Substitutions in a minibinder for Arabidopsis immune-associated nucleotide-binding protein 5

The starting design was a helical minibinder of 90 residues, set against the AIG1-type G domain of immune-associated nucleotide-binding protein 5 from Arabidopsis thaliana. All structures and binding effects described here were computed, and none was observed in an experiment.

Target sequence: EPVRNIVLVGPTGNGKSSTGNSLIGKEVFILETVECKTCKAKTLDGQIINVIDTPGLFDLSVSTDYMNKEIINCLTLTDGGLHAVVLVLSVGTDILKEEEAALNKLQLLFGSKIVDYLVVLFTGGDVLEKENKTLDDYLSRGCPEFLKTVLRLCGGRRVLFNNKTTDEVKKIEQVKQLLAHVEAIENLNGGKALFTEENDLNEK

Starting binder sequence: MDDEEEYRMLLRRFRRNPEAALEFLREFMRENMPDEAEDLYEFLKRKIRRLSDASFQRKLRLFLIIRIMYRRGVMSVDFFVELVRDVFNR

Co-folded model of the target and the binder:
Amino acid sequence: EPVRNIVLVGPTGNGKSSTGNSLIGKEVFILETVECKTCKAKTLDGQIINVIDTPGLFDLSVSTDYMNKEIINCLTLTDGGLHAVVLVLSVGTDILKEEEAALNKLQLLFGSKIVDYLVVLFTGGDVLEKENKTLDDYLSRGCPEFLKTVLRLCGGRRVLFNNKTTDEVKKIEQVKQLLAHVEAIENLNGGKALFTEENDLNEK
Amino acid sequence: MDDEEEYRMLLRRFRRNPEAALEFLREFMRENMPDEAEDLYEFLKRKIRRLSDASFQRKLRLFLIIRIMYRRGVMSVDFFVELVRDVFNR
């Protein structure tokens, strides 16, 4: 069965590892890590996903050389290529400078094509649920220009995660929403993963 | 041509031809890091000639991606050399 490589990126503290655990369905990414780690899981509909949790590579304090090394390590873990890149952001925090830097670094490293593989995932769904707000409500109230631009460039692909939920239906539904975006990315790109090793070479 | 398309073209062109790949890599290094090119080429030559076809293809993929990163100006020559040696010593 084909494996879909889903890479989680974003600044430290945005719930990136918690998001990975929600995708896997168990606590695998427990501590903040200084290097990329992976875990595979089988989804309820039988797909195999490989979730790659990156360290906070895009924090403003991380050197470019360290970032480059960890990107190559990530690509080593994804020999089938990148099927989706998930930019993890947190609702309710003032982190605009770090998120803008993260997107700029992604485009610098992977080129403008990265936006064709990008989904923006917002954590903090528990906070919005308590306030009876949807993600669209949150975004309509003062979405920063950089975020408007990111969402426009990635075709509006976004999802809200509540990583604290104990509701099994909600756990399943939010993962399905992300995987639907991964499928849309696959369709958009003709079934080709970014920097794939073998499948492109069989499609002449 | 964007970098992804060039990557695919180069990988397809060289993945089954290590000797042609070595000449391409040497020329790239001579043009971009002339002081380091020959030492790195001799290292790559020794490593690549011992690799299985599958291992060569995987490492060529990583080299071509590192090349993209270098050409975009996000890495120094010293770090390029370090990273390439790391990939081929794995």

Binder helix 4 lay at the centre of the interface, with Leu62, Ile65, Ile66, Ile68 and Met69 covering a hydrophobic patch formed by target Ile72, Leu75 and Phe195. On one side, helix 1 followed the target loop from Lys192 to Glu197. On the other, helix 5 met the polar face of a target helix at Asp65 and Lys69. Each candidate was compared with its parent, the best design up to that point.

Candidate 1. Phe79→Val shrank a helix 5 residue that rested against target Asp65 and Lys69. The substitution was predicted to strengthen binding, and the candidate became the parent. Valine kept only the Asp65 contact, while nearby binder Leu83 reached target Asn68. A large aromatic ring was probably a poor match for this charged surface.

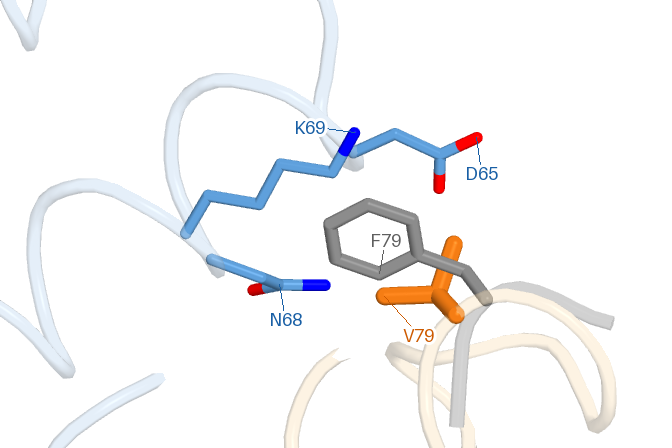
Phe79→Val beside target Asp65, Asn68 and Lys69, with the old side chain gray, the new one orange and target residues blue. Here and below, any dashes link polar atoms that lie close in one sampled model; only those that persist from model to model count as bonds in the text.

Candidate 2. Glu4→Tyr, Tyr7→Phe, Ile48→Val and Arg61→Ala came together. Binder Glu4 and Tyr7 had gripped the target loop around Phe195, and Ile48 had no lasting contact. Binder Arg61 had hydrogen-bonded to the target backbone at Leu75, Thr78 and Phe195. The candidate ranked worse and was dropped. Alanine made no stable contact, Phe7 lacked the tyrosine's hydrogen bonds, and the binder shifted on the target. Emptying the space at position 61 was a plausible cause, though it was not tested alone.

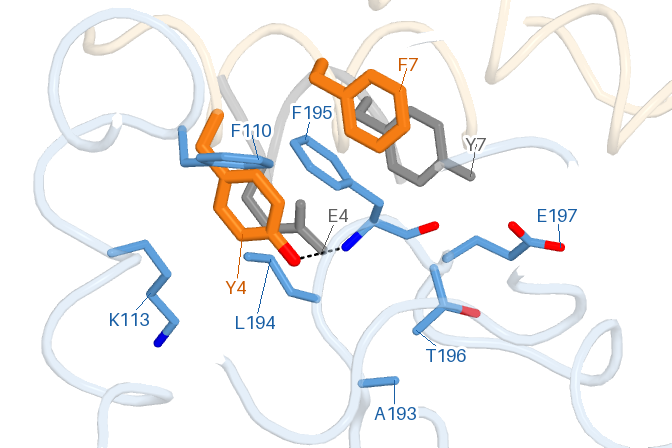
Glu4→Tyr and Tyr7→Phe near target Lys113, Leu194, Phe195 and Thr196.

Candidate 3. Glu4→Tyr was combined with Leu11→Met, Ala54→Arg and Val79→Gln. In the parent, Glu4 lay against target Lys113, Leu194 and Phe195, Leu11 met target Leu201, Ala54 grazed target Glu197, and Val79 touched target Asp65. This candidate came out ahead in the prediction, and all four substitutions were carried forward. Tyr4 kept the same neighbours but hydrogen-bonded to the backbone of target Ala193, Met11 reached target Glu197, and Gln79 brushed target Asp65 and Asn68. Binder Arg58 and Arg61 gained salt bridges to target Asp79 and Glu197, respectively. Better polar pairing may have helped, but no single substitution could be credited.

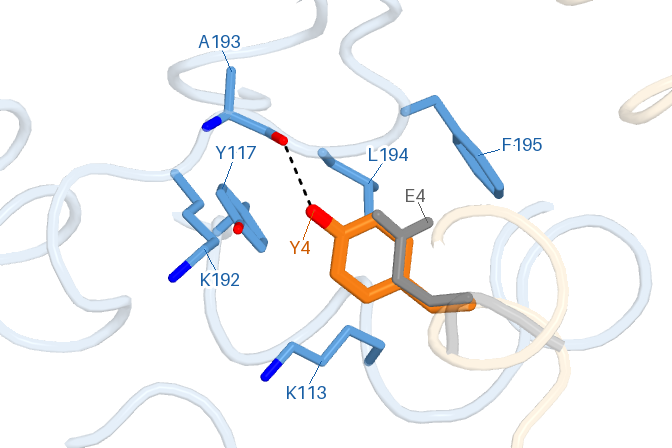
Glu4→Tyr among target Lys113, Ala193, Leu194 and Phe195.

Candidate 4. Tyr7→Leu replaced a side chain that leaned on target Phe195 and hydrogen-bonded to the backbone there and at Thr196. Predicted binding was essentially unchanged, so the parent stayed. Leucine lost the hydrogen bonds but still touched Phe195, suggesting that hydrophobic contact was enough here.

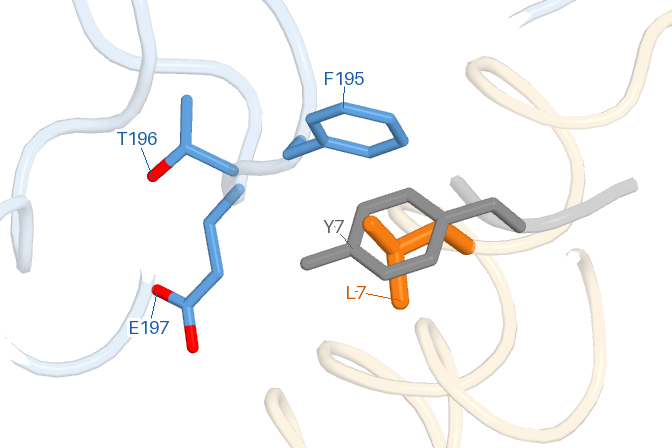
Tyr7→Leu next to target Phe195, Thr196 and Glu197.

Candidate 5. Arg15→Lys was paired with Arg72→Phe. Binder Arg15 had only skimmed target Glu197 and Glu198, whereas Arg72 lay against target Leu108 and Leu109 and hydrogen-bonded to the Leu108 backbone. The result was a poorer predicted binder and was set aside. Lys15 formed hydrogen bonds to target Glu197 and Asn199. Phe72 touched target Leu108 and Gly111 without a hydrogen bond, and binder Val74 lost its bond to target Asn68. Arginine can satisfy exposed carbonyls at the end of a helix and phenylalanine cannot, which made position 72 the likelier cause.

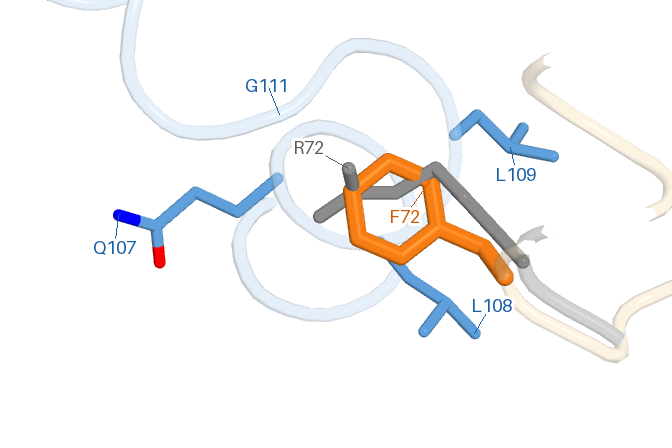
Arg72→Phe beside target Gln107, Leu108, Leu109 and Gly111.

Candidate 6. Arg90→Gln altered the binder's C-terminal residue, which hydrogen-bonded to target Asn73 and Thr76. The candidate ranked about level with the parent and was not kept. Glutamine held no lasting contact with the target. Exposed hydrogen bonds at a chain end compete with water, which may explain why losing them mattered so little.

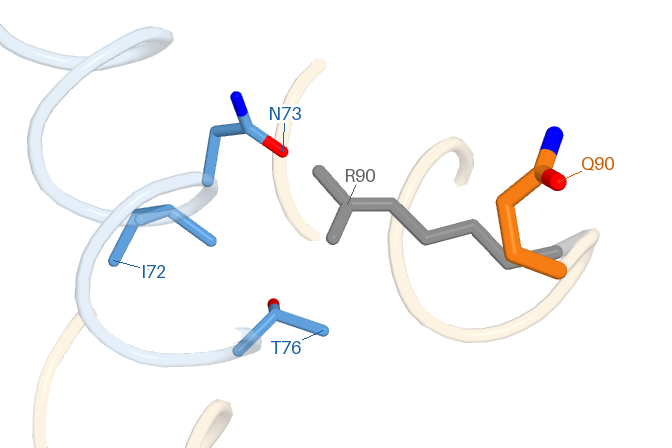
Arg90→Gln near target Ile72, Asn73 and Thr76.

Candidate 7. The substitutions were Arg8→Asp and Met75→Leu. Binder Arg8 had sat close to the like charge of target Lys192 while pairing with target Asp200, and Met75 had touched target Asn68. The prediction hardly moved, and the parent was retained. Asp8 formed a salt bridge with Lys192, and the new leucine preserved the Asn68 contact. The charge reversal seemed to trade one ion pair for another.

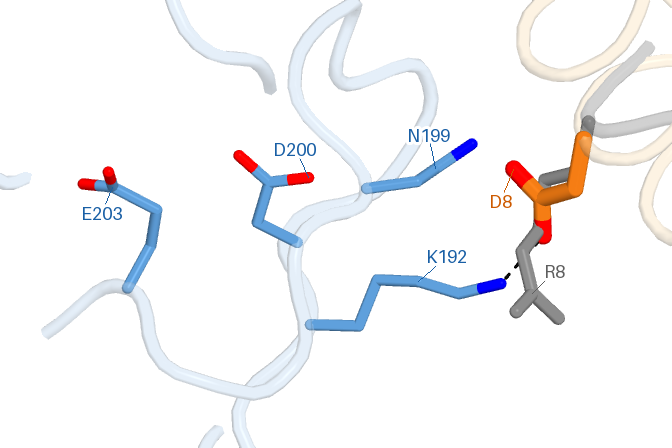
Arg8→Asp among target Lys192, Asn199, Asp200 and Glu203.

Candidate 8. Tyr4→Glu, Met11→Leu and Arg54→Ala restored starting residues, and Arg15→Lys accompanied them. Tyr4 had bonded to the backbone of target Ala193, Met11 and Arg15 had lain by target Glu197, and Arg54 had no stable partner. The candidate came out roughly even in the prediction, leaving the parent in place. Glu4 and Lys15 bonded to the target backbone at Phe195 and Glu198, respectively, while Leu11 and Ala54 made only glancing contact. This hinted that the retained Gln79 mattered in candidate 3, although Lys15 or new salt bridges from binder Arg12 and Arg16 could have masked a loss.

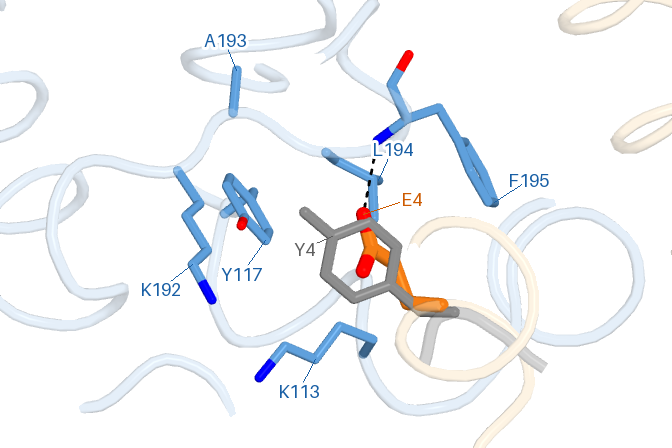
Tyr4→Glu among target Lys113, Ala193, Leu194 and Phe195.

Candidate 9. Leu25→Met changed a helix 2 residue with no regular target contact, and Ile68→Met changed a helix 4 residue resting on target Phe195. The candidate was predicted to bind more tightly and became the parent. Met25 stayed off the target, Met68 still met Phe195, and binder Gln79 gained hydrogen bonds to target Asn68 and the Asp65 backbone. Binder Tyr4 added one to the Phe195 backbone. Flexible, unbranched methionine may have let the helices settle more favorably, but the two substitutions were not separated.

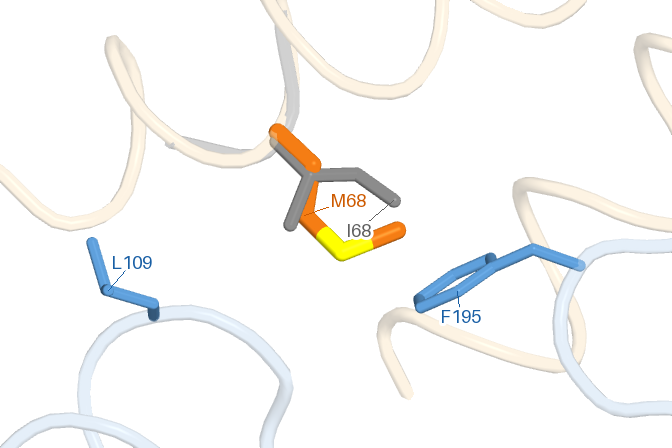
Ile68→Met beside target Leu109 and Phe195.

Candidate 10. Tyr7→Phe removed the hydroxyl that bonded to the target backbone at Phe195 and Thr196, while Arg58→Lys changed a salt-bridge partner of target Asp79. The ranking was much the same, and neither was adopted. Phe7 remained against Phe195 and Lys58 kept the salt bridge, so both apparently preserved the useful chemistry.

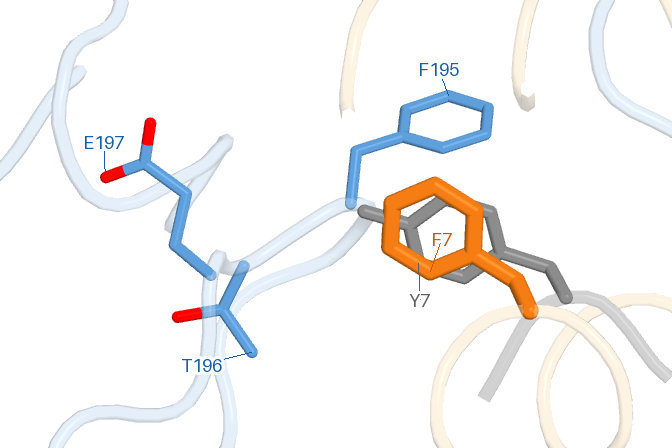
Tyr7→Phe next to target Phe195, Thr196 and Glu197.

Candidate 11. Tyr7→Phe returned with Arg30→Glu, Ser55→Asp and Gln79→Asn. Tyr7 had held the target's Phe195 loop, Gln79 had bonded to target Asp65 and Asn68, and Arg30 and Ser55 had no consistent contacts. The set was predicted to weaken binding slightly and was discarded. Phe7 touched target Phe195 and Thr196, and Asn79 kept the Asn68 hydrogen bond but lost the one to the Asp65 backbone. The shorter amide may have lacked reach. The new acidic residues made no stable contact, but their charge might also have been unfavorable near an acidic target surface.

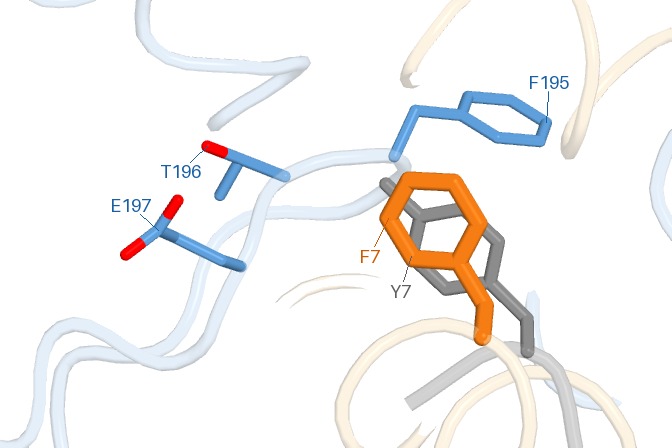
Tyr7→Phe with target Phe195, Thr196 and Glu197.

Candidate 12. This candidate carried Tyr7→Trp, Arg15→Thr, Leu62→Val and Met68→Leu. Binder Tyr7 and Met68 had both touched target Phe195, Arg15 had met target Asn199, and Leu62 had rested on target Leu75. It came out slightly behind in the prediction, so the parent stood. Trp7 and Leu68 still reached Phe195 and Thr15 still met Asn199, but Val62 touched target Ile72 in place of Leu75. A less snug hydrophobic fit was one possible reading, with no single substitution clearly responsible.

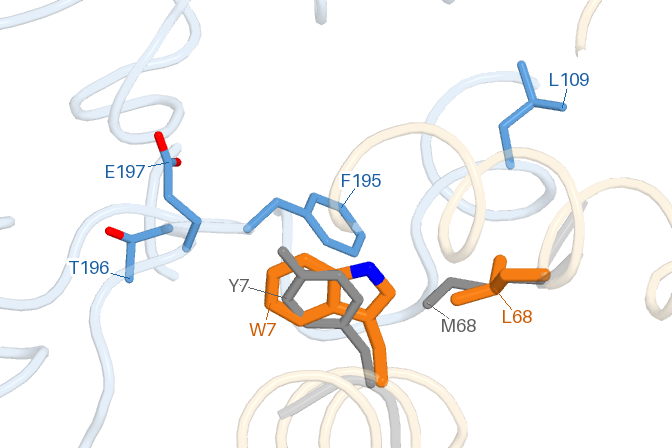
Tyr7→Trp and Met68→Leu around target Leu109, Phe195 and Thr196.

Candidate 13. Asp2→Ser and Glu42→Arg, at positions without lasting target contacts, joined Tyr7→Phe and Arg61→Leu. Tyr7 had bonded to the target's Phe195 loop, and Arg61 had linked that loop to target Leu75 and Thr78 while pairing with Glu197. Predicted binding stayed about the same, and the parent was kept. Phe7 still touched Phe195, and Leu61 lay against target Thr196 and Glu197 with none of the arginine's polar bonds. Compared with alanine in candidate 2, this suggested that filling the space mattered more than those bonds, although both candidates carried other changes.

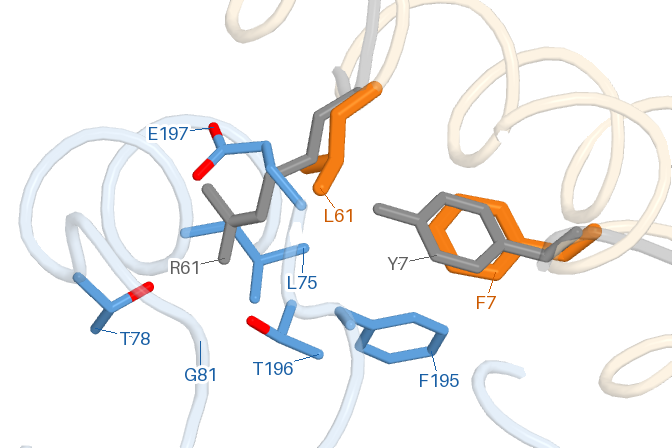
Arg61→Leu and Tyr7→Phe near target Leu75, Thr78, Phe195, Thr196 and Glu197.

Candidate 14. Tyr4→Glu was tried with Met69→Phe. Tyr4 had contacted target Lys113, Leu194 and Phe195, and Met69 had sat among target Asn68, Ile72 and Leu109. The candidate was a comparable predicted binder and did not replace the parent. Glu4 kept those neighbours, and Phe69 left Asn68 while reaching target Ile71 and Phe110. The hydrophobic site appeared to have room for a ring, though the added contacts brought no evident benefit.

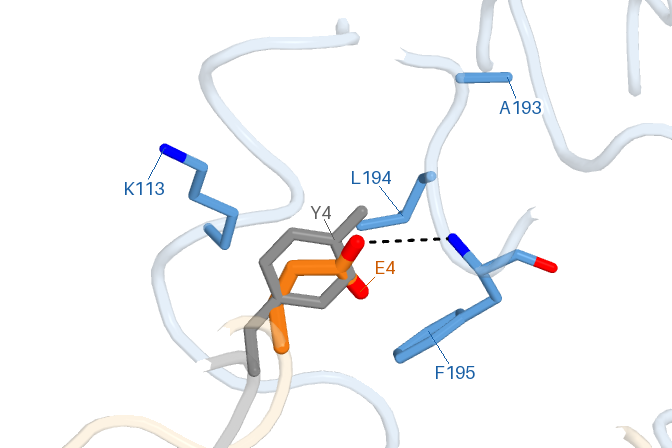
Tyr4→Glu beside target Lys113, Ala193, Leu194 and Phe195.

Candidate 15. Tyr4→Phe came with Ile65→Trp. Tyr4 had hydrogen-bonded to the target backbone at Ala193 and Phe195, and Ile65 had nestled between target Leu75 and Phe195. The candidate was predicted to bind more weakly and was rejected. Phe4 lost those bonds and its contact with Phe195. Trp65 extended to target Asn68, Ile71, Ile72 and Leu109, while binder Met69 lost its hold on Asn68 and Ile72. The bulky indole may have crowded its neighbour, though the losses at position 4 could also have contributed.

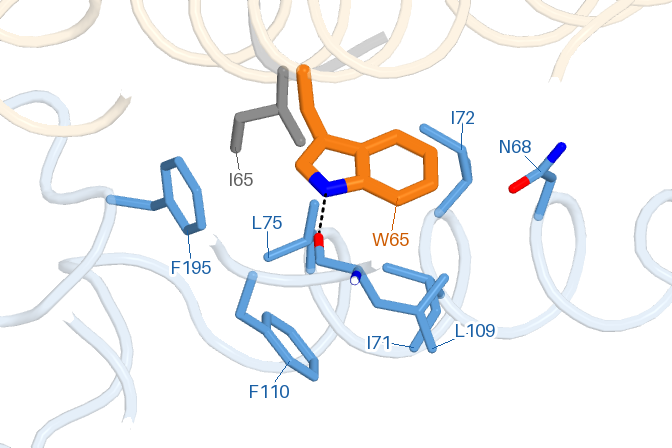
Ile65→Trp among target Asn68, Ile71, Ile72, Leu75, Leu109 and Phe195.

The best design overall was candidate 9, which ranked far better than the start and had a confidently predicted interface. It differed from the start by Glu4→Tyr, Leu11→Met, Leu25→Met, Ala54→Arg, Ile68→Met and Phe79→Gln.

Final binder sequence: MDDYEEYRMLMRRFRRNPEAALEFMREFMRENMPDEAEDLYEFLKRKIRRLSDRSFQRKLRLFLIIRMMYRRGVMSVDQFVELVRDVFNR

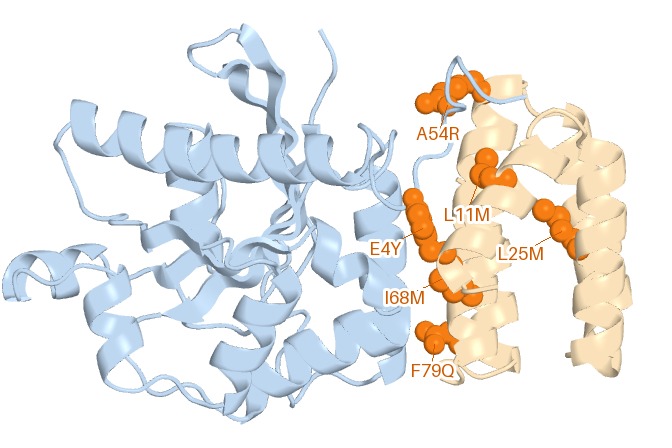
The whole final complex, with the target pale blue, the binder pale orange and side chains that differ from the start as orange spheres.

Against this target, the predictions favored medium-sized hydrophobic side chains on binder helix 4, with Leu62, Ile65, Ile66, Met68 and Met69 covering target Ile72, Leu75, Leu109 and Phe195. Around that core they favored arginine at binder position 72, bonding to the backbone of target Leu108, and glutamine at 79, facing target Asp65 and Asn68. Along the target's Phe195 loop, binder position 4 accepted tyrosine or glutamate, position 7 tyrosine, phenylalanine or leucine, and position 61 arginine or leucine. Changing the polar contacts of binder positions 8 and 90 made little predicted difference. The clearest residue to avoid was phenylalanine at 79. Alanine at 61, tryptophan at 65 and phenylalanine at 4 or 72 also appeared in poorer predicted binders, though always alongside other substitutions.